The starting design is an antibody Fv directed at a bacterial protein with a PadR-type transcription regulator N-terminal domain. Its VH and VL domains have no well-defined seat on that target, as the modelling does not settle on a reliable arrangement of the complex. All structures here are computed, and every gain or loss in binding is a prediction that no experiment has checked.

Target: MEPKREPLTESYFYILLCLYSHANHGYGIMQEAGRLSGGRVKIGSGTMYGAVSNMIKKGWIMESDEESEELQNRGQGVKKKQYVLTGEGRRILEEEILRLTELLESAEKVTGSRPLH

Starting design: VH: DVQLQESGPSLVKPSQTLSLTCSVTGDLISSDFWSWIRKFPGNRLEYMGYVYNEEDLYYNPSLKSRISITRDTSKNQYYLDLNSVTTEDTATYYCANLDSDYWGQGTLVTVSA VL: DIVLTQSPATLSVTPGNSVSLSCRASQSKRLIIHWYQQKSHESPRLLIKYRRFLASGIPSRFRGRGRGTRFRLSINSVETEDFGMYFCQQASIDDNTFGGGTKLEIK

Backbone model:
């Protein structure tokens, strides 16, 4: 049974996208989301905390057992929480990517783009 | 620049365990999708599985009773063990991170008596 | 289990002409489809992610499309560097298979 697709907010989308390839800190996610969106999506700390808490409750992300590897590698001893994408979180992100892809395909058929079919 | 390199035997006898190492340079192995893929004579590719971390891994169901994929972050390496090999396991084996499109050069392993 | 059937097995083309390679899935699901190129004695190289996204460094003459059970990779104006094997992949954390491949060769 395929899960029901709900559109993600852009903040949720960029948070999951920033965790696609590796674990990341909350601050790193906020910076990367800004960079990926060309500055259009700015996730403030309050929004970030709320989104992360909700995504953890949904099982889409989790706190990493490998705390702050960058800080540990530099020998600073300061630990910051990292987040990782869970299998369910990755499935949610990939379903959103496919949803957006299908929307673009539909738009191309209507707006006069000649498909290569 | 991230590089992956397979190492291990090029010849393995039937019924033995095939053990390969993937050494990663240019970045640290962290929780991420570290995969093994093999290419059979005739150019068919088979996805074998991944290790993400010690609690999150995947094995192709056709191999699941014979395969183990593990990692060692202190050596920046991850491993393939394939038990009870037969001549049908003769292939070129690749380590890869598919999300980043990093591939090793591939190593041919021949299973022969 | 999803089976991906690629056709044709071999496709001969004169450089400058365009081609379309087919990948058909055995089941109609919301499939994550990627495409790879592999030249002789090289590792595979990602061309297309998520049915249509060009991978980094891939020229725009490559295009992916498809929905349901039918997916295609198009190459406009084939160049001599494009000859080799092409694979589609259905990729997810829980379900991952490759197609049998199409060999693109000079006519």
């Amino acid at each position: 049974m395929e899960p029901k697709r709900e559109p993600l907010t852009e903040s949720y989308f960029y948070i999951l996208l920033c965790l696609y390839s590796h674990a990341n800190h909350g601050y790193g996610i906020m910076q990367e989301a800004g960079r990926l969106s060309g500055g259009r999506v700015k996730i403030g700390s309050g929004t970030m905390y709320g989104a992360v808490s909700n995504m953890i409750k949904k099982g889409w992300i989790m706190e990493s057992d490998e705390e702050s590897e960058e800080l540990q590698n530099r020998g600073q001893g300061v630990k910051k929480k990292q987040y990782v994408l869970t299998g369910e979180g990755r499935r949610i992100l990939e379903e959103e990517i496919l949803r957006l892809t299908e929307l673009l395909e539909s738009a191309e058929k209507v707006t006069g783009s000649r498909p290569l079919h | 620049d991230v590089q992956l390199q397979e190492s291990g035997p090029s010849l393995v006898k039937p019924s033995q365990t095939l053990s390969l190492t993937c050494s990663v340079t240019g970045d640290l192995i962290s929780s991420d999708f570290w995969s093994w893929i093999r290419k059979f004579p005739g150019n068919r590719l088979e996805y074998m599985g991944y290790v993400y971390n010690e609690e999150d891994l995947y094995y192709n169901p056709s191999l699941k009773s014979r395969i183990s994929i593990t990692r060692d972050t202190s050596k920046n390496q991850y491993y393939l063990d394939l038990n009870s090999v037969t001549t049908e396991d003769t292939a070129t084996y690749y380590c890869a991170n598919l999300d980043s499109d990093y591939w090793g050069q591939g190593t041919l392993v021949t299973v022969s008596a | 289990d999803i089976v991906l059937t690629q056709s044709p097995a071999t496709l001969s083309v004169t450089p400058g002409n365009s081609v379309s390679l087919s990948c058909r899935a055995s089941q109609s699901k919301r499939l994550i489809i990627h495409w790879y190129q592999q030249k002789s004695h090289e590792s595979p190289r990602l061309l297309i992610k998520y049915r249509r996204f060009l991978a980094s460094g891939i020229p725009s003459r490559f295009r992916g499309r498809g929905r349901g059970t039918r997916f295609r990779l198009s190459i406009n104006s084939v160049e001599t560097e494009d000859f080799g094997m092409y694979f589609c992949q259905q990729a997810s954390i829980d379900d991952n298979t490759f197609g049998g491949g199409t060999k693109l060769e000079i006519k």

Residues are numbered sequentially along each chain, not by an antibody scheme. Binder residues carry the label VH or VL, and unlabelled residues belong to the target. Each round makes one or more replacements in the parent, the best design up to that point, and is judged against it.

The first round pairs VH F33L in CDR-H1 with VL R30S in CDR-L1. With the parent unplaced, neither old residue has contacts that can be assigned. The variant is expected to be a weaker binder. It too lacks a reliable position, so the structure offers no explanation, and the loss cannot be divided between the missing aromatic ring and the missing positive charge.

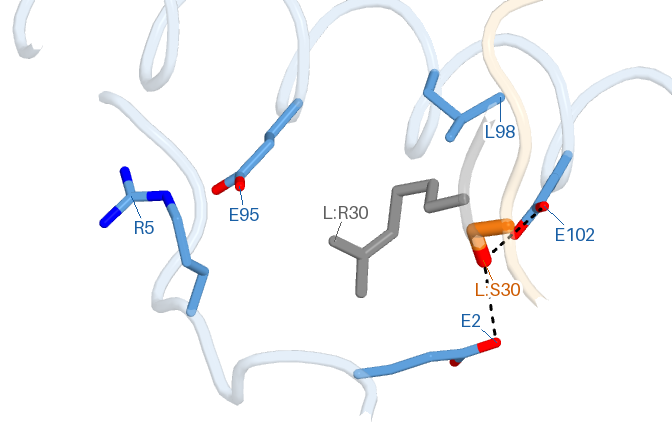
VL R30S is shown near target Glu2, Arg5, Glu95, Leu98 and Glu102, with the old side chain gray, the new one orange and target residues blue. These views use one predicted model apiece and draw its polar contacts as dashes; the text goes by what most predictions agree on, which may be fewer bonds.

Round two makes VL F53P in CDR-L2, where the phenylalanine likewise has no established partner. This replacement is expected to hurt, and the complex remains poorly defined. Proline removes a broad nonpolar surface and constrains the backbone of the loop. Either could matter, but there are no contacts by which to decide.

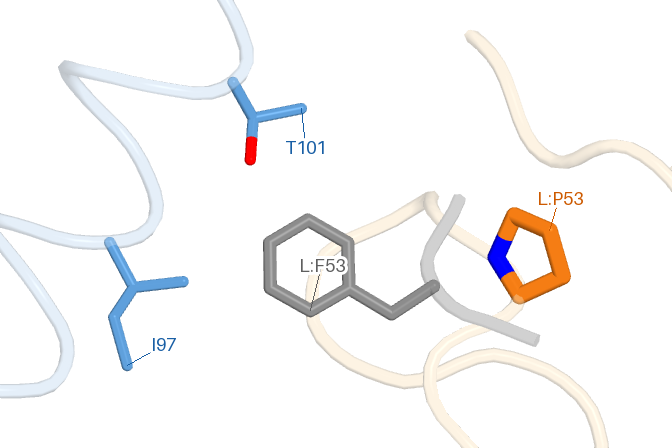
VL F53P is shown with target Ile97 and Thr101.

Round three turns to CDR-H2 with VH Y52L, again at a residue whose contacts are unknown. The result is expected to be a much stronger binder, and it becomes the parent. The Fv now takes up a definite position, with VH Leu52 resting against Met62, on a target strand, and Thr86, in a loop. A compact, branched hydrocarbon suits the methionine side chain and the threonine methyl group. The longer, rigid tyrosine may have fitted this patch too poorly to let the rest of the interface close.

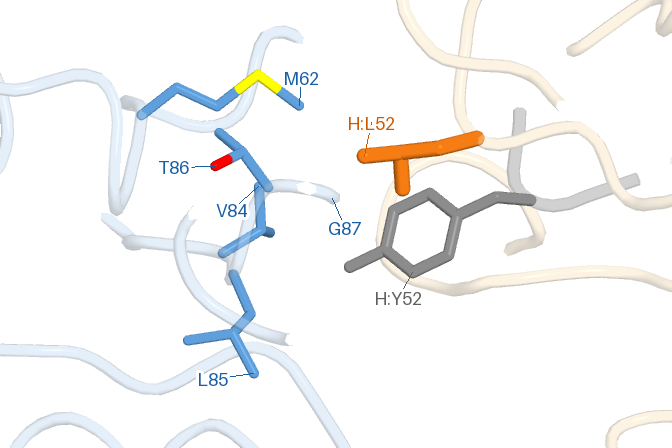
VH Y52L is shown with target Met62, Val84, Leu85, Thr86 and Gly87.

In round four the replacement is VH D56R, further along CDR-H2. The parent's aspartate forms a hydrogen bond with the backbone of Gly87, at the start of a target helix. Arginine is expected to hurt severely, and it is not retained. With it, the Fv no longer has a dependable placement. The first turn of a helix exposes backbone NH groups and carries a partial positive charge, a natural setting for a short carboxylate. A long cationic donor probably cannot serve that role.

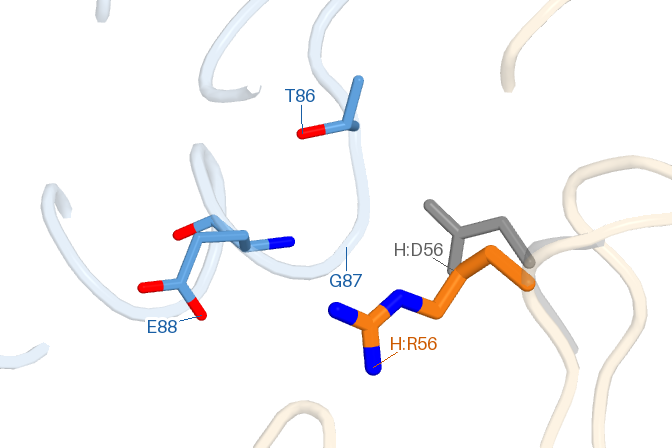
VH D56R, with the variant laid onto the parent's pose, is shown beside target Thr86, Gly87 and Glu88.

Round five tests VH D99N in CDR-H3, where the aspartate lies against Tyr20 and forms a salt bridge with Arg90. The replacement is expected to help and is carried forward. VH Asn99 keeps the contact with Tyr20, hydrogen-bonds to that residue's backbone, and engages Arg90 through a hydrogen bond in place of the ion pair. An amide can both donate and accept, and it costs less to strip of water than a carboxylate. Those advantages seem to outweigh the lost charge.

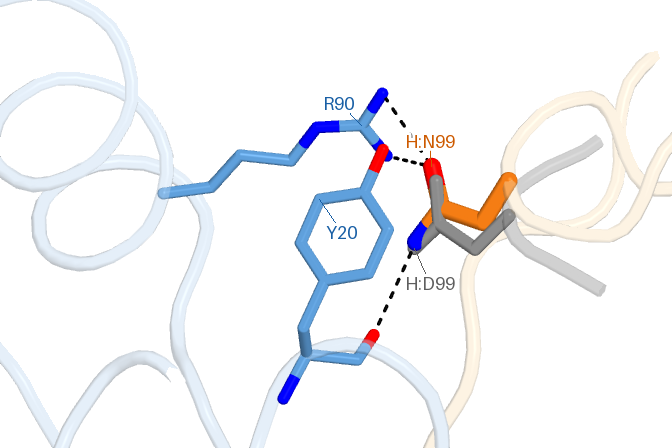
VH D99N is shown with target Tyr20 and Arg90.

Round six makes VH L28S in CDR-H1, at a leucine with no persistent target contact. Expected binding is essentially unchanged, and the parent stays. The serine finds no lasting partner either, which fits the neutral result. Elsewhere, framework residue VL Arg67 is no longer close to the like-charged Lys109, without evident benefit.

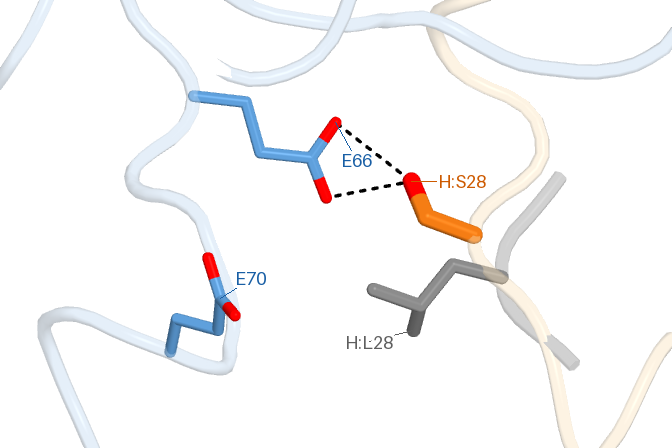
VH L28S is shown with target Glu66 and Glu70.

Round seven combines VH L28S with VH D32T in the same loop. In the parent, the leucine is disengaged and the aspartate only grazes Tyr20 and Ser21. The double variant is expected to be a stronger binder, and both replacements pass into the new parent. VH Thr32 merely brushes Tyr20, Ser21 and His22, but VH Ser28 now hydrogen-bonds to Glu66. Between them, VH Ser31 settles against His22 and forms a backbone-to-backbone hydrogen bond with Ala23. Removing the charge may let the whole loop lie closer. Since the serine alone made no difference, the threonine appears necessary for the gain, though whether it is sufficient is untested.

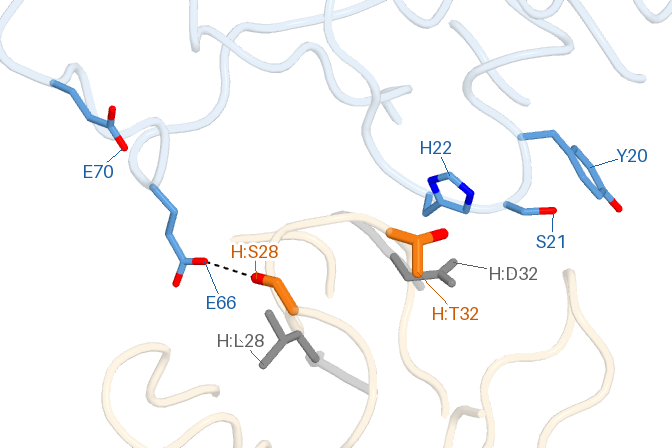
VH D32T and VH L28S are shown with target Tyr20, Ser21, His22, Glu66 and Glu70.

The replacement in round eight is VH Y50L, at a CDR-H2 tyrosine that just reaches Gly87. It is expected neither to help nor to hurt, and is set aside. The leucine makes only glancing contact with Arg90, so both side chains appear peripheral. VH Leu52 also loses its packing with Thr86, and VL Ile93 its packing with Arg90 and Arg91. The contacts do not explain why these losses carry no apparent cost.

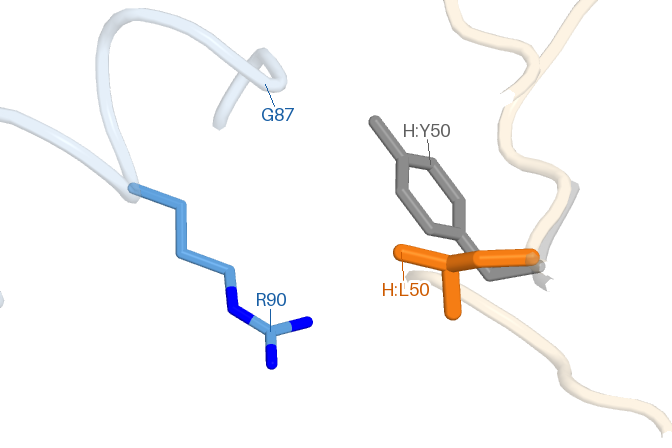
VH Y50L is shown with target Gly87 and Arg90.

Round nine joins VL Y50V in CDR-L2 to VL I93L in CDR-L3. The tyrosine hydrogen-bonds to Tyr20 and Glu94 and packs against both, as well as Ile97. The isoleucine lies on Gly87, Arg90 and Arg91. Together the replacements are expected to hurt, leaving the parent in place. VL Val50 retains only Ile97, while VL Leu93 scarcely reaches Arg91. VH Asp27 gains a hydrogen bond to His22, but VL Arg30 stops packing against Glu102. Valine's lack of reach and of a hydroxyl is a plausible cause, as is leucine's different branching, and this round cannot separate them.

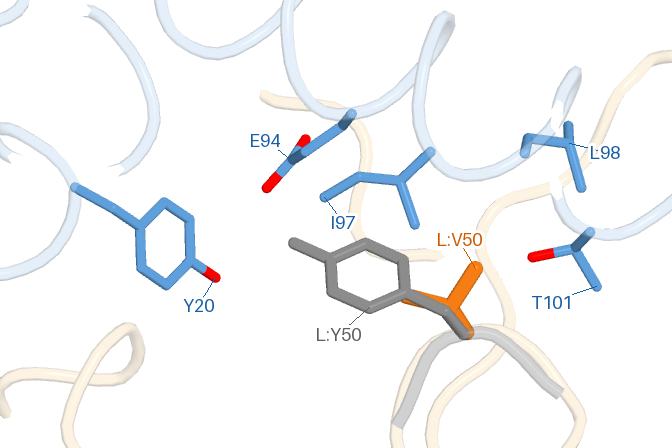
VL Y50V is shown with target Tyr20, Glu94, Ile97, Leu98 and Thr101.

Round ten makes VH S100A in CDR-H3, where the serine lightly touches Ser21. No real change in binding is expected, and the parent is kept. The alanine has no sustained target contact, while nearby VH Leu98 comes to rest on Arg90. The serine hydroxyl apparently contributes little.

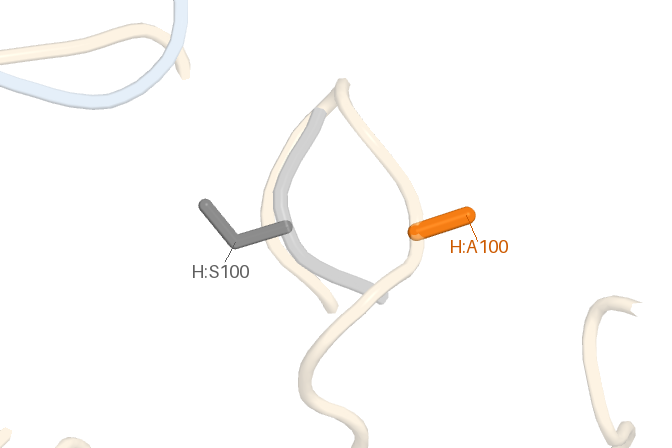
VH S100A is shown with the parent laid onto the new pose, and no target residue is close enough to be drawn.

Round eleven introduces VL Y50R alone, exchanging the tyrosine that bonds to Tyr20 and Glu94 and lies against them and Ile97. This variant is expected to be a weaker binder and is dropped. The arginine hydrogen-bonds to Tyr20, forms a salt bridge with Glu94 and touches Ile97, yet it loses the ring's packing against Tyr20 and Glu94. Other packing also lapses: VL Arg30 with Glu102, VL Phe53 with Ile97, and VL Ile93 with Arg90. Taken with the valine variant, this suggests that the site depends on a flat, rigid ring with a polar tip, for which charge complementarity is no substitute.

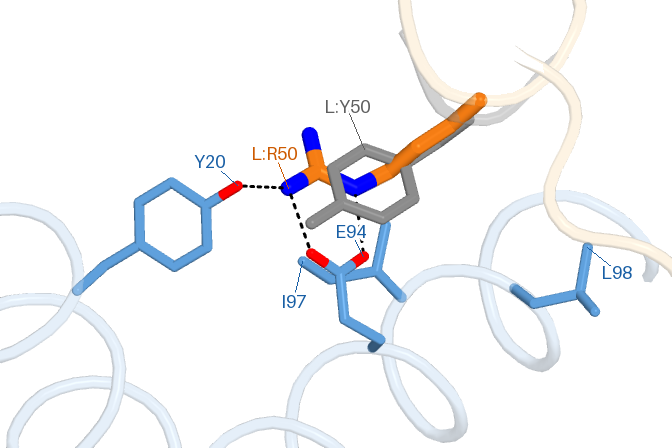
VL Y50R is shown with target Tyr20, Glu94, Ile97 and Leu98.

Round twelve couples VH S30G with VH L52H. In the parent, the CDR-H1 serine hydrogen-bonds to Glu66, and the CDR-H2 leucine covers Met62, Val84 and Thr86. The pair is expected to hurt, and neither is adopted. VH Gly30 has no hydroxyl for Glu66 and only skims Val84. VH His52 keeps Val84 and hydrogen-bonds to the Leu85 backbone, but gives up Met62 and Thr86. The backbone bond from VH Ser31 to Ala23 and the packing of VH Phe33 on Leu85 also disappear, as does the approach of VL Arg67 to Lys109. A looser CDR-H1 and a polar ring on a largely nonpolar patch could each account for the decline.

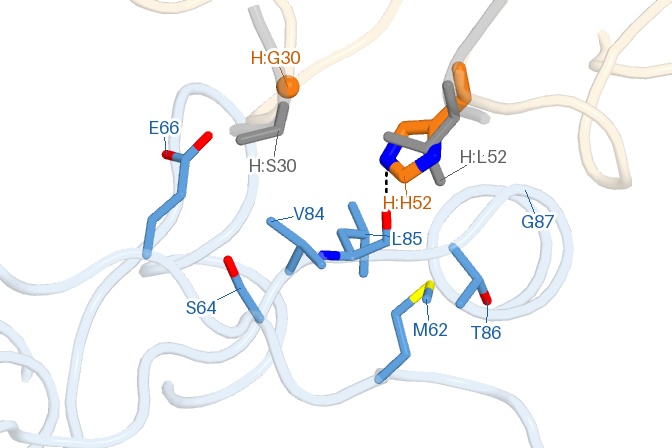
VH L52H and VH S30G are shown with target Met62, Glu66, Val84, Leu85 and Thr86 among their neighbours.

Round thirteen tries VL R52L in CDR-L2, where the arginine lies along Thr101 and forms a salt bridge with Glu108. Expected binding stays about level, so the arginine remains. The leucine packs against Thr101 and Glu105, while VL Arg30 loses its packing with Glu102. The ion pair may be worth little, as is common where water competes, or the new nonpolar contact may offset its loss.

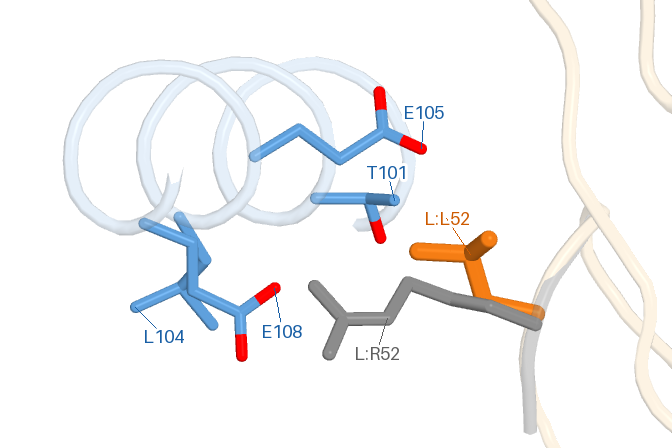
VL R52L is shown with target Thr101, Leu104, Glu105 and Glu108.

In round fourteen, VH S100T replaces the serine that brushes Ser21. The variant is expected to bind much as the parent does, and is not taken up. Threonine makes fuller contact with Ser21, but the added methyl group brings no evident advantage. As with alanine, the position seems indifferent among small side chains.

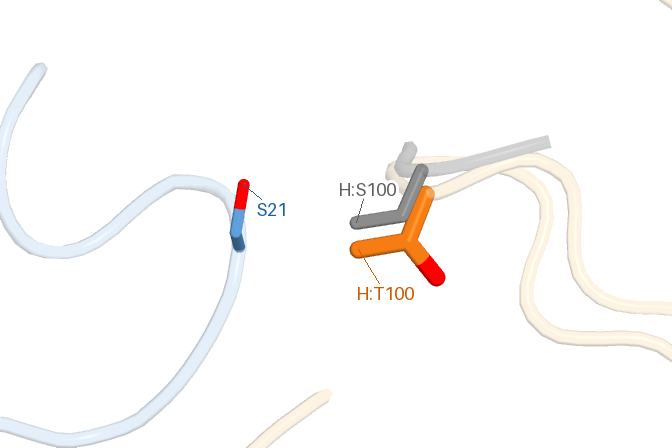
VH S100T is shown with target Ser21.

Round fifteen makes VL I93V on its own, at the isoleucine that rests on Gly87, Arg90 and Arg91. This is expected to make no appreciable difference, and the parent stands. Valine reaches the same residues, suggesting that the β-branched base common to both side chains supplies the useful contact.

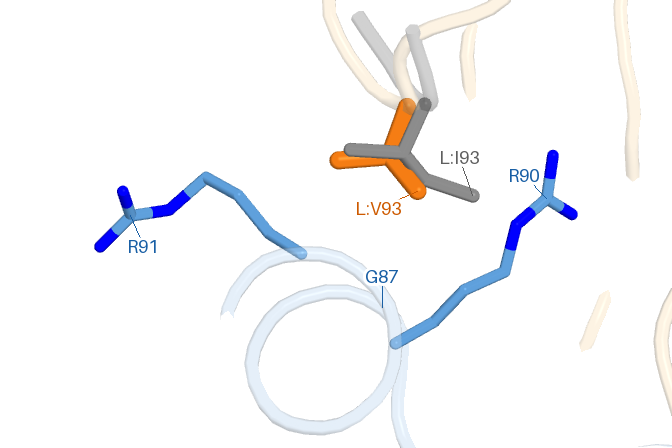
VL I93V is shown with target Gly87, Arg90 and Arg91.

The best design overall is the one from round seven, carrying VH L28S, D32T, Y52L and D99N with VL unchanged. It is expected to be a much stronger binder than the starting design, and its modelled interface is well defined.

Final design: VH: DVQLQESGPSLVKPSQTLSLTCSVTGDSISSTFWSWIRKFPGNRLEYMGYVLNEEDLYYNPSLKSRISITRDTSKNQYYLDLNSVTTEDTATYYCANLNSDYWGQGTLVTVSA VL: DIVLTQSPATLSVTPGNSVSLSCRASQSKRLIIHWYQQKSHESPRLLIKYRRFLASGIPSRFRGRGRGTRFRLSINSVETEDFGMYFCQQASIDDNTFGGGTKLEIK

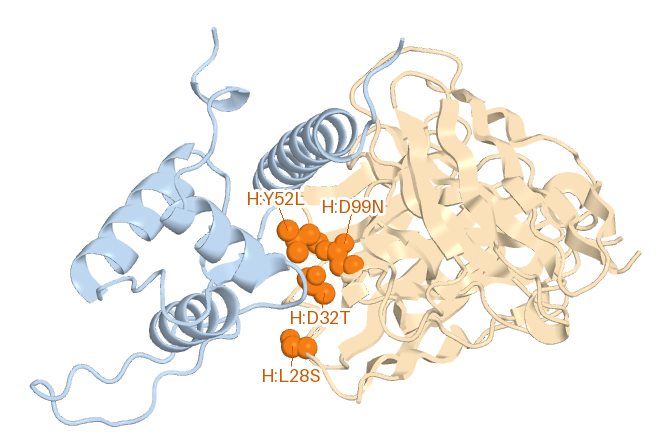
The final complex is shown with the target pale blue, the binder pale orange and the side chains that differ from the start as orange spheres.

On the VH side, the predictions favor a compact aliphatic residue at VH 52 against Met62, Val84 and Thr86, and a short acidic one at VH 56 for the Gly87 backbone. They favor a neutral amide at VH 99, between Tyr20 and Arg90. In the preferred CDR-H1, VH Ser28 and VH Ser30 offer hydroxyls to Glu66, VH Ser31 pairs with the Ala23 backbone, VH Thr32 is uncharged, and VH Phe33 covers Leu85 through Gly87 and Arg90.

On the VL side, they favor tyrosine at VL 50, spanning Tyr20, Glu94 and Ile97, and a β-branched hydrophobe at VL 93. Along the same target helix, VL Phe53 meets Ile97, VL Ile32 meets Glu94 and Leu98, and VL Arg30 and VL Arg51 pair with Glu102, although most of these are not tested individually. VH 50, VH 100 and VL 52 tolerate the alternatives tried.

The predictions disfavor arginine at VH 56 or VL 50, tyrosine at VH 52 and, in the unplaced starting design, proline at VL 53. Histidine at VH 52 is also suspect, though seen only in combination. Across these rounds, fit and well-placed hydrogen bonds appear to count for more than salt bridges.